Target, TAZ-type domain-containing protein from Agaricomycetes: MCQRMADGTRWLKCMHFQRHMITAIVDCNSRRCTRSLRHPRECRQPTCLQNFGDEIQRDIDKVDEYCFACRAAQARAARDAAASSS
Starting nanobody, numbered sequentially along the chain: DVQLVESGGGLVQPGGSLRLSCAASGRTFSDYAMGWFRQAPGKEREFVVAILWGGNPLDAVSLEGRFTISRDNAKNTVYLQINSLRPEDTAVYYCASLPLSQGLYLNAPDDYDYWGQGTLVTVSS

Predicted starting complex, target first:
């Protein structure tokens, strides 16, 4: 399968990747992959692969914090705990 | 407005190593990827390895592990190290630049906008 390359922030306390942009694609060179430049333009076969493979991630920024989604989940959990204890 | 000049090609014995250089001139390349391609007689141009110019530790993509790429930002130069040379590695090696933009293919030669003249590597059989 073709793979996308992405630049983003690695949030070091949770190790989550926050994608900023797709910078490039690595072509798998398969005629049976619809994402490949080798795929025939006239091909309509439903058996051809349509998905990208695993993303190649570049950590262009590293922040020693929890990502925003993790912080929001922590805040939600804290509110729920406080409501339960009273 | 970008000029790429390859050097370091030559005749080597099988099992040997060779280091190719690509000197870039013109604009600052912080928004480019640099790739190495090769073309043997009668064959299509083949992707070898590429490096993203600007940014953090290298996310090189290579044909196989015998090929490694590095850069010297002070000299605007990228290097291709070829180890464990084989007769099948005989080709003209080209340096090329790819403007980083969404959707371009790192290993597709048609997506690269500037090319060097090439340097010949011959591995004796």
């Amino acid at each position: 399968m073709c793979q996308r390359m992405a630049d983003g922030t690695r949030w070091l306390k949770c190790m989550h990747f926050q994608r900023h942009m797709i910078t490039a694609i690595v072509d798998c060179n398969s005629r049976r992959c619809t994402r490949s430049l080798r795929h025939p333009r006239e091909c309509r076969q439903p058996t051809c692969l349509q998905n990208f493979g695993d993303e190649i991630q570049r950590d262009i920024d590293k922040v020693d914090e929890y990502c925003f989604a993790c912080r929001a989940a922590q805040a939600r959990a804290a509110r729920d705990a406080a409501a339960s204890s009273s | 407005d970008v000029q790429l000049v390859e050097s370091g090609g030559g005749l080597v014995q099988p099992g040997g190593s060779l280091r190719l250089s690509c000197a870039a001139s013109g604009r600052t390349f912080s928004d480019y990827a640099m790739g190495w391609f090769r073309q043997a007689p009668g064959k299509e141009r083949e992707f070898v390895v590429a490096i993203l110019w600007g940014g953090n530790p290298l996310d090189a993509v290579s044909l196989e592990g015998r090929f490694t790429i590095s850069r010297d930002n002070a000299k605007n130069t990228v290097y291709l190290q070829i180890n464990s040379l084989r007769p099948e590695d005989t080709a003209v090696y080209y340096c090329a630049s790819l403007p980083l933009s969404q959707g371009l293919y790192l290993n597709a030669p048609d997506d690269y906008d500037y090319w060097g003249q090439g340097t010949l590597v011959t591995v004796s059989s």
Every structure and every effect described here is calculated from modelled interfaces; none is measured in an experiment.

The first mutation is Asn107Asp, in CDR3 of the nanobody. In the parent, Asn107 lies against Val26 and Asp27 of the target, and its side chain hydrogen-bonds to the backbone of Asp27. The mutant underperforms the parent in silico by a wide margin, and the model finds no reliable placement for Asp107. A likely reason is charge: the mutation sets a negative side chain beside the target's own Asp27.

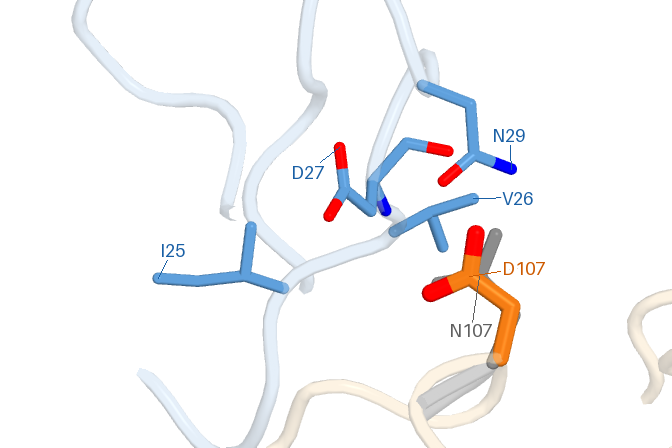
Close-up of Asn107Asp laid onto the parent's pose, with the old side chain in gray, the new one in orange and target residues Ile25, Val26, Asp27 and Asn29 in blue. In every panel, a dashed line is a polar contact in that particular model; the text counts only contacts that most of the models share.

Asn107Tyr tests the same position in the unchanged parent, where asparagine makes the contacts with Val26 and Asp27 just described. The calculation strongly disfavors this mutant, and again no dependable pose emerges. Tyrosine is neutral, so charge cannot be the explanation here; its much larger ring probably does not fit where the small amide sits.

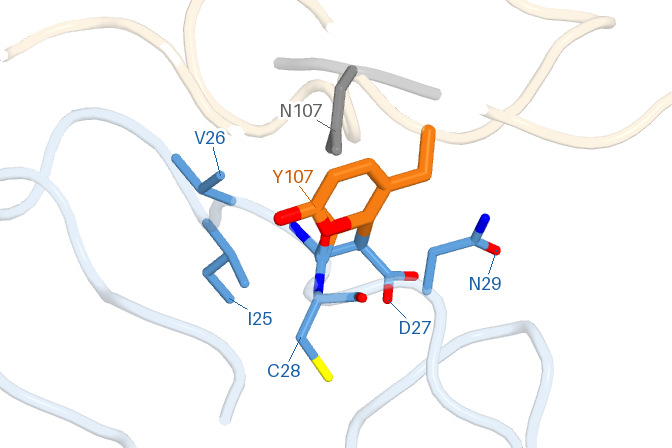
Close-up of Asn107Tyr with target residues Ile25, Val26, Asp27, Cys28 and Asn29.

The next mutant combines Asn56Trp in CDR2 with Gln102Val and Asn107Met in CDR3. In the parent, Asn56 has no lasting contact with the target, Gln102 only grazes Met21 and Ile22, and Asn107 holds Val26 and Asp27. Predicted affinity falls sharply, and none of the three new side chains is placed with confidence. Methionine cannot replace the hydrogen bond of the asparagine amide, which may contribute, but the three effects cannot be separated.

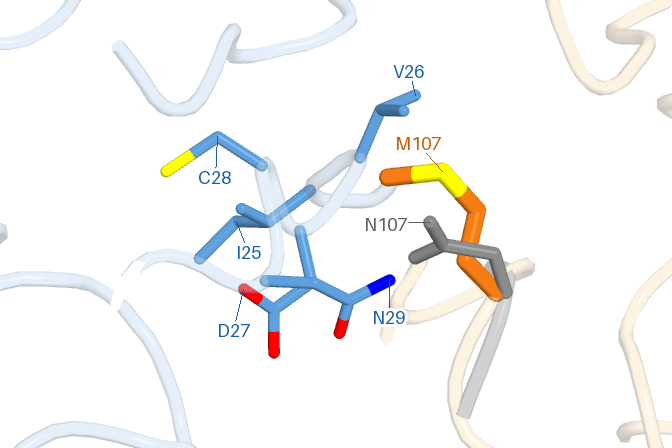
Close-up of Asn107Met laid onto the parent's pose, with target residues Ile25, Val26, Asp27, Cys28 and Asn29.

Asn107Phe again replaces only the asparagine that touches Val26 and Asp27. Predicted binding is far weaker than the parent's, without a trustworthy pose. Phenylalanine is both bulky and unable to hydrogen-bond through its side chain, so it probably loses on both counts.

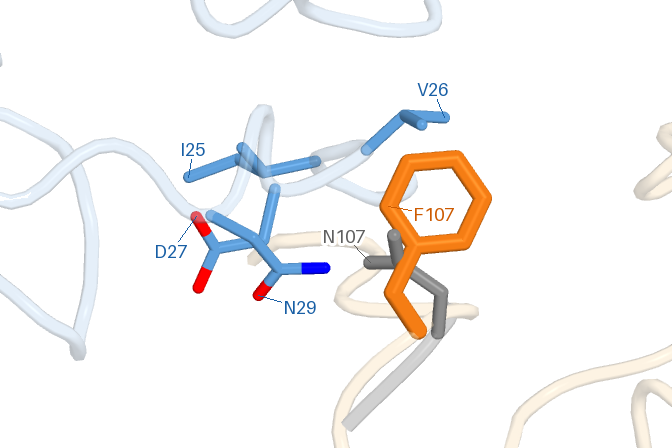
Close-up of Asn107Phe laid onto the parent's pose, with target residues Ile25, Val26, Asp27 and Asn29.

Leu52Asn, Leu100Phe and Asn107Asp are then made together. The parent's Leu52, in CDR2, rests against the target's Arg58; Leu100, in CDR3, makes slight contact with Thr23; Asn107 keeps its contacts with Val26 and Asp27. This mutant also underperforms by a wide margin, and its binding arrangement is unresolved. Asn107Asp alone already gives a loss of this kind, so the triple mutant says little about positions 52 and 100.

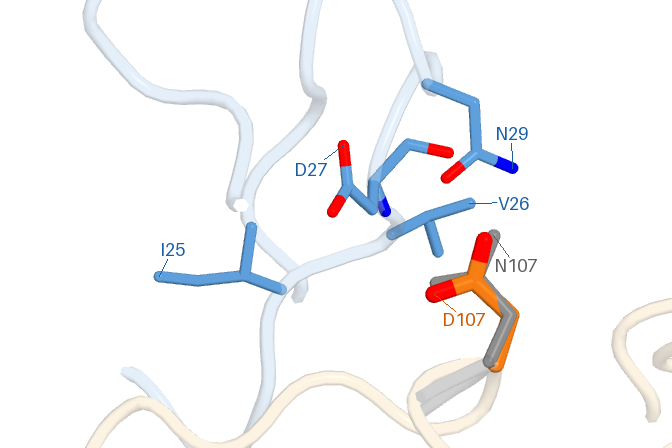
Close-up of Asn107Asp laid onto the parent's pose, with target residues Ile25, Val26, Asp27 and Asn29.

Three neighbors in CDR3 change next: Tyr105Phe, Leu106Ile and Asn107Ser. Tyr105 lies against the target's Ile25, Asp27 and Leu37, and its side chain hydrogen-bonds to the backbone of Arg35. Leu106 pairs backbone to backbone with Ile25, and Asn107 contacts Val26 and Asp27. The calculation disfavors the combination heavily and gives no secure pose. Phenylalanine keeps the ring of Tyr105 but lacks its hydroxyl, so a lost hydrogen bond may matter, though no single mutation can be blamed.

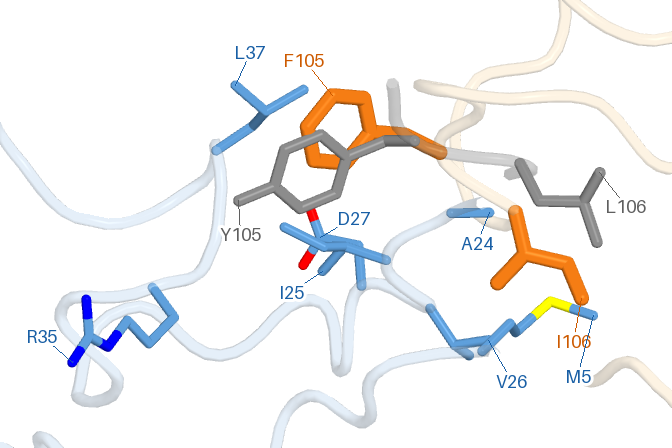
Close-up of Tyr105Phe and Leu106Ile with target residues Met5, Ala24, Ile25, Val26, Asp27, Arg35 and Leu37.

Asp31Ile in CDR1 is combined with Ser101Arg and Leu106Ile in CDR3. Asp31 has no steady contact with the target, Ser101 only brushes Thr23, and Leu106 makes its backbone pairing with Ile25. This mutant outperforms the parent in silico and becomes the new parent. Ile106 keeps the backbone pairing and adds contact with Met5 and Val26, while the unmutated Tyr32 now touches and hydrogen-bonds to Thr23. The salt bridge between the nanobody's Glu44 and the target's Arg38 disappears. Added nonpolar contact at Ile106 may help, but the gain belongs to the three mutations jointly.

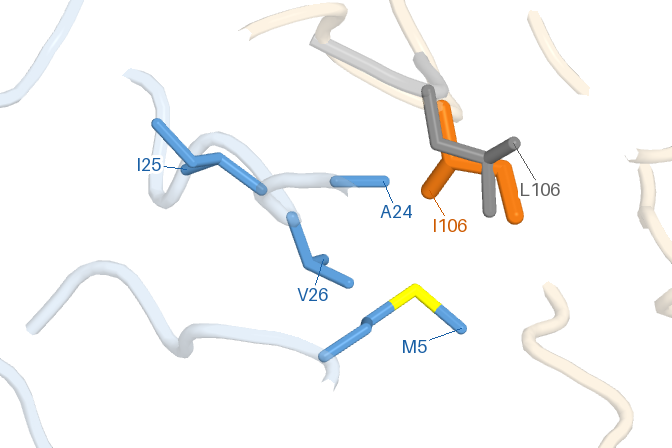
Close-up of Leu106Ile with target residues Met5, Ala24, Ile25 and Val26.

From this parent, Tyr32Phe, Leu52Val and Tyr105Gln are introduced together. Tyr32 contacts Thr23, Leu52 now lies against Met5 as well as Arg58, and Tyr105 retains its contacts with Ile25, Asp27, Leu37 and the Arg35 backbone. Predicted affinity drops steeply, and the new side chains have no dependable positions. Glutamine is polar and lacks an aromatic ring, a poor match for the nonpolar Ile25 and Leu37, but the other two mutations may share in the loss.

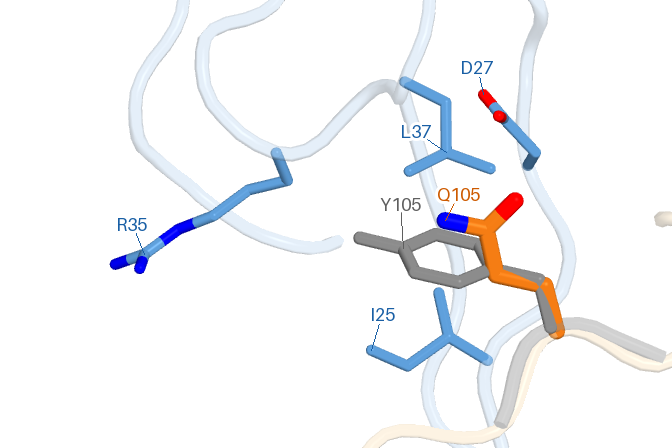
Close-up of Tyr105Gln laid onto the parent's pose, with target residues Ile25, Asp27, Arg35 and Leu37.

Asn107His returns to the CDR3 asparagine, which in the current parent touches Asp27 and hydrogen-bonds to its backbone. The mutant fares far worse than the parent, with no settled pose. Histidine can hydrogen-bond, so the ability to do so is evidently not enough; its larger ring may be the difficulty.

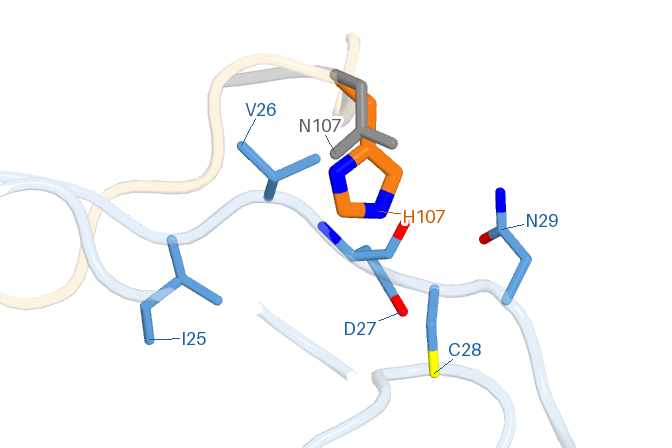
Close-up of Asn107His laid onto the parent's pose, with target residues Ile25, Val26, Asp27, Cys28 and Asn29.

Tyr32His, Leu52Ser and Tyr105Leu alter the same three positions as the earlier Phe, Val and Gln set. The parent side chains reach Thr23 from position 32, Met5 and Arg58 from position 52, and Ile25, Asp27, Leu37 and Arg35 from position 105. Predicted binding is again much weaker, and the interface is not modelled with confidence. Leucine is nonpolar but has neither ring nor hydroxyl, which may be costly at position 105; the separate contributions remain unknown.

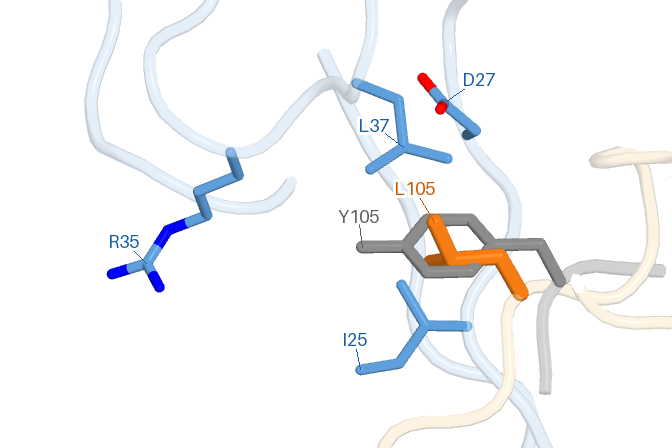
Close-up of Tyr105Leu with target residues Ile25, Asp27, Arg35 and Leu37.

The next combination is Leu52Gln, Gly103Ser and Tyr105Val. Leu52 rests on Met5 and Arg58, Gly103 in CDR3 slightly touches Thr23, and Tyr105 makes its usual set of contacts. The mutant underperforms the parent clearly, though not as drastically as those without a reliable pose. Gln52 makes only slight contact with Met5, Thr23 and Arg58, Ser103 has no steady contact, and Val105 keeps Ile25 alone; Leu104 gains contact with Ala24. The smaller valine probably cannot cover what tyrosine covers, though the other mutations may add to the loss.

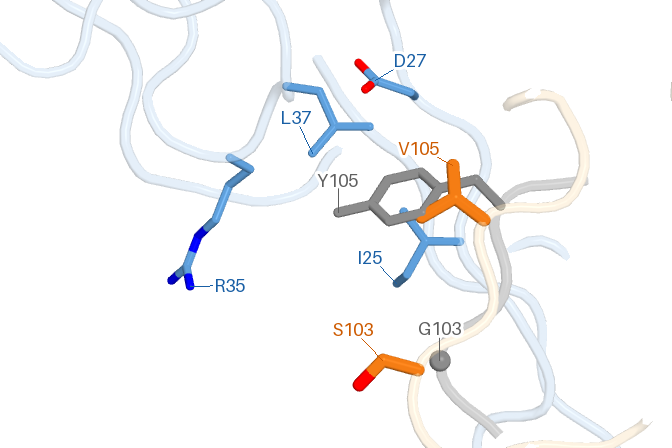
Close-up of Tyr105Val and Gly103Ser with target residues Ile25, Asp27, Arg35 and Leu37.

Leu104Met changes a CDR3 residue whose backbone hydrogen-bonds to the backbone of Ile25. The calculation rates mutant and parent about equal, and the parent is retained. The backbone pairing persists, which fits a contact that does not depend on the side chain.

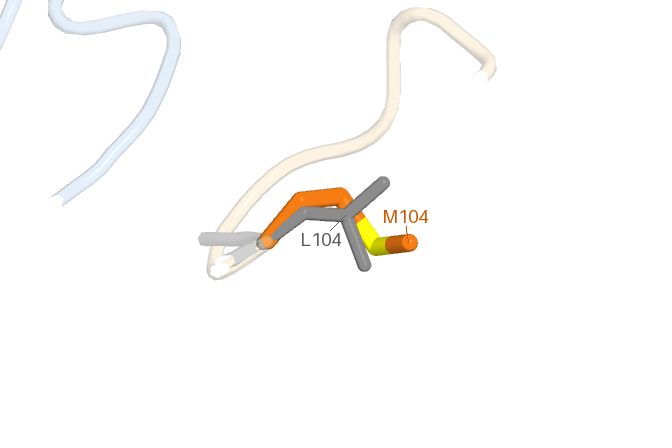
Close-up of Leu104Met, with no target residue close enough to be drawn.

Ile106Tyr replaces the isoleucine that lies against Met5 and Val26 and pairs through its backbone with Ile25. Predicted affinity falls by a large amount, and the pose is no longer reliable. Tyrosine is larger and more polar than isoleucine, which likely suits these nonpolar neighbors less well.

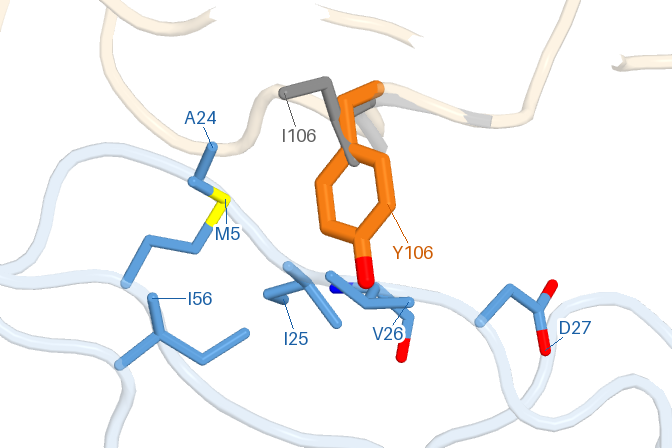
Close-up of Ile106Tyr laid onto the parent's pose, with target residues Met5, Ala24, Ile25, Val26, Asp27 and Ile56.

Tyr105Met tests position 105 alone, removing the tyrosine that contacts Ile25, Asp27, Leu37 and the Arg35 backbone. The mutant is strongly disfavored by the calculation, with no clear placement of the new side chain. Methionine is nonpolar, yet it lacks the aromatic ring and the hydroxyl, and one or both appear to be needed.

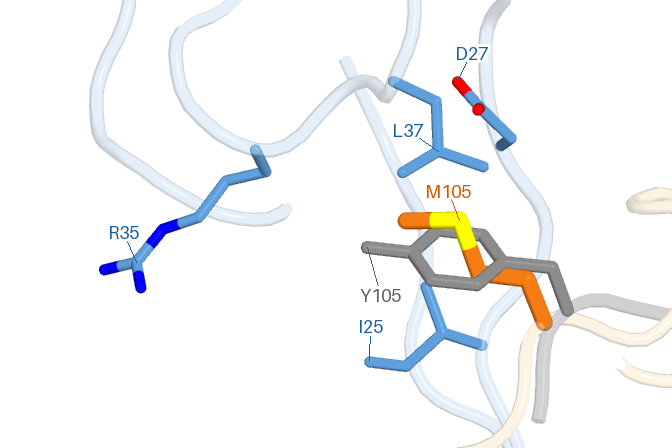
Close-up of Tyr105Met with target residues Ile25, Asp27, Arg35 and Leu37.

In CDR1, Tyr32Ile replaces a side chain that touches Thr23 and hydrogen-bonds to it. Predicted binding is stronger, and this mutant becomes the parent. Ile32 still lies against Thr23 but gives up the hydrogen bond, so that bond seems dispensable; nonpolar contact with the threonine methyl group may be sufficient.

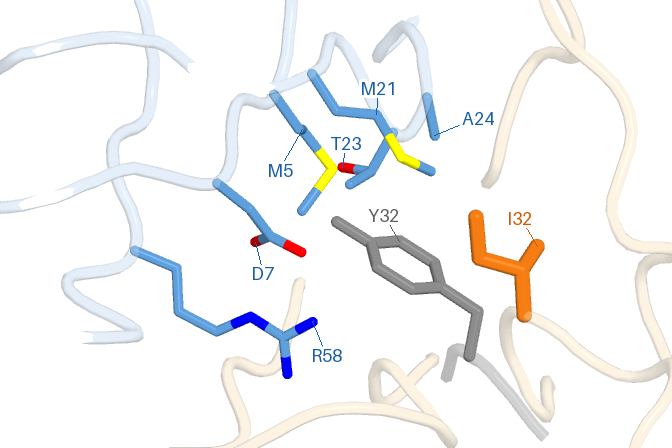
Close-up of Tyr32Ile with target residues Met5, Asp7, Met21, Thr23, Ala24 and Arg58.

Asp59Gln, in CDR2, replaces an acidic residue that rests against the target's Arg58. The mutant is favored by the calculation and is carried forward as the parent. Gln59 keeps Arg58 and adds Met5, while the backbone of Gly55 gains a hydrogen bond to Arg58. Arg71 of the nanobody also comes near Arg58, an unfavorable pairing of positive charges that does not cancel the gain. The longer, uncharged glutamine probably helps by reaching Met5.

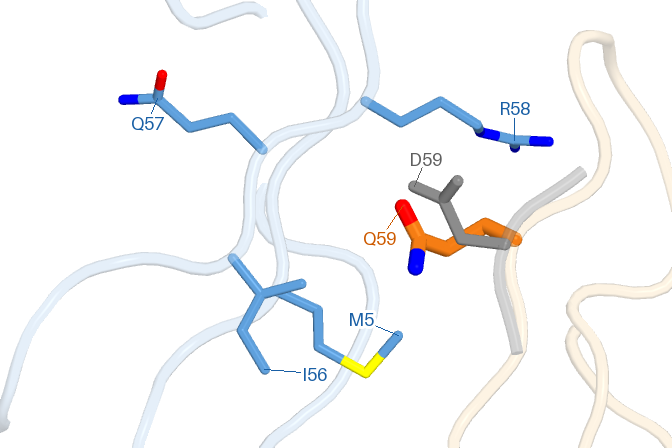
Close-up of Asp59Gln with target residues Met5, Ile56, Gln57 and Arg58.

Gly55Asp, Gln102Phe and Tyr105Lys are made together. Gly55 offers its backbone hydrogen bond to Arg58, Gln102 slightly touches Ile22, and Tyr105 holds Ile25, Asp27, Leu37 and the Arg35 backbone. The mutant falls far short of the parent in silico, and its pose is not credible. Lysine puts a charge where an aromatic ring met nonpolar residues, a plausible cause, but the three mutations are not separated.

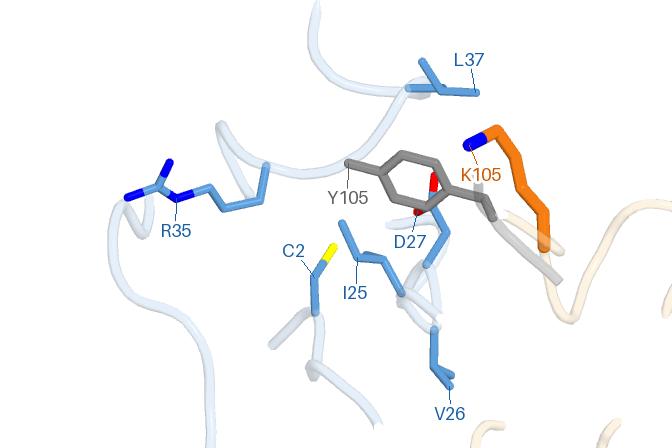
Close-up of Tyr105Lys with target residues Cys2, Ile25, Val26, Asp27, Arg35 and Leu37.

Asp110Gln alters a CDR3 residue with no steady contact with the target. Predicted affinity is essentially unchanged, so the parent stands. Gln110 only skims Leu37, consistent with a position that contributes little.

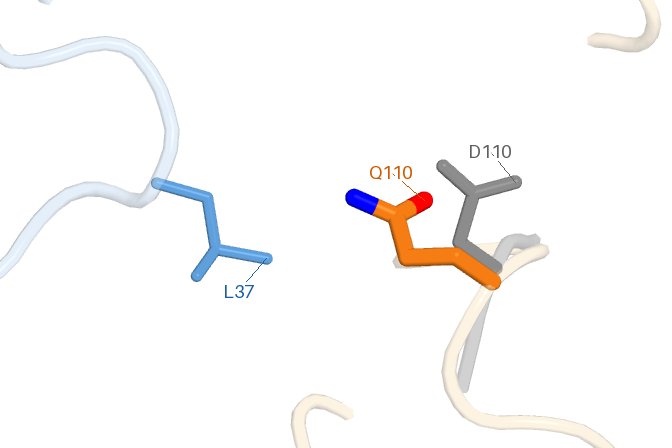
Close-up of Asp110Gln with target residue Leu37.

The best design overall is therefore the Asp59Gln mutant, which also carries Asp31Ile, Tyr32Ile, Ser101Arg and Leu106Ile. It is predicted to be far better than the starting nanobody.

Best design: DVQLVESGGGLVQPGGSLRLSCAASGRTFSIIAMGWFRQAPGKEREFVVAILWGGNPLQAVSLEGRFTISRDNAKNTVYLQINSLRPEDTAVYYCASLPLRQGLYINAPDDYDYWGQGTLVTVSS

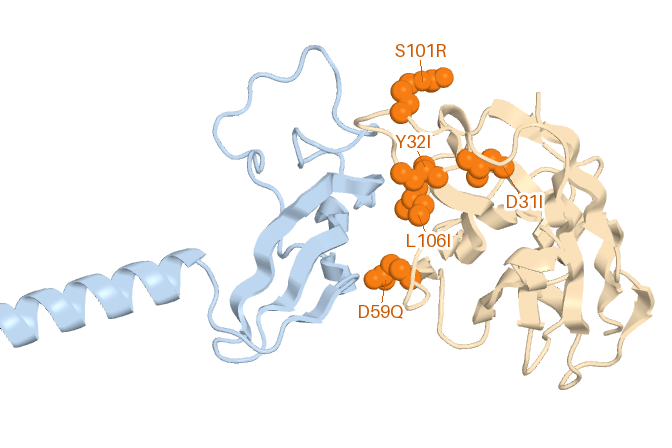
The whole final complex, with the target in pale blue, the nanobody in pale orange and the side chains that differ from the start as orange spheres.

For this target, the predictions favor a CDR3 that runs along Ile25, Val26 and Asp27. Position 107 wants a small, neutral amide: Asp, Tyr, Phe and His each fail alone, and Met and Ser fail in combinations. Position 105 wants tyrosine, with both its ring and its hydroxyl in use; Met fails alone, and Phe, Gln, Leu, Val and Lys appear only in losing combinations. Position 106 suits isoleucine beside Met5 and Val26, and tyrosine should be avoided there, although the benefit of isoleucine over leucine is never isolated. Position 104 acts through its backbone and accepts Leu or Met.

Around this core, the predictions favor isoleucine at 32 against Thr23 and glutamine at 59 against Met5 and Arg58. Leucine at 52 also covers Met5 and Arg58; its replacements all occur in losing combinations, so keeping it is prudent rather than proven. The separate effects of Asp31Ile and Ser101Arg remain open, and position 110 appears to matter little. What to avoid is mainly bulk or negative charge beside Asp27, and the loss of the tyrosine that spans Ile25, Asp27 and Leu37.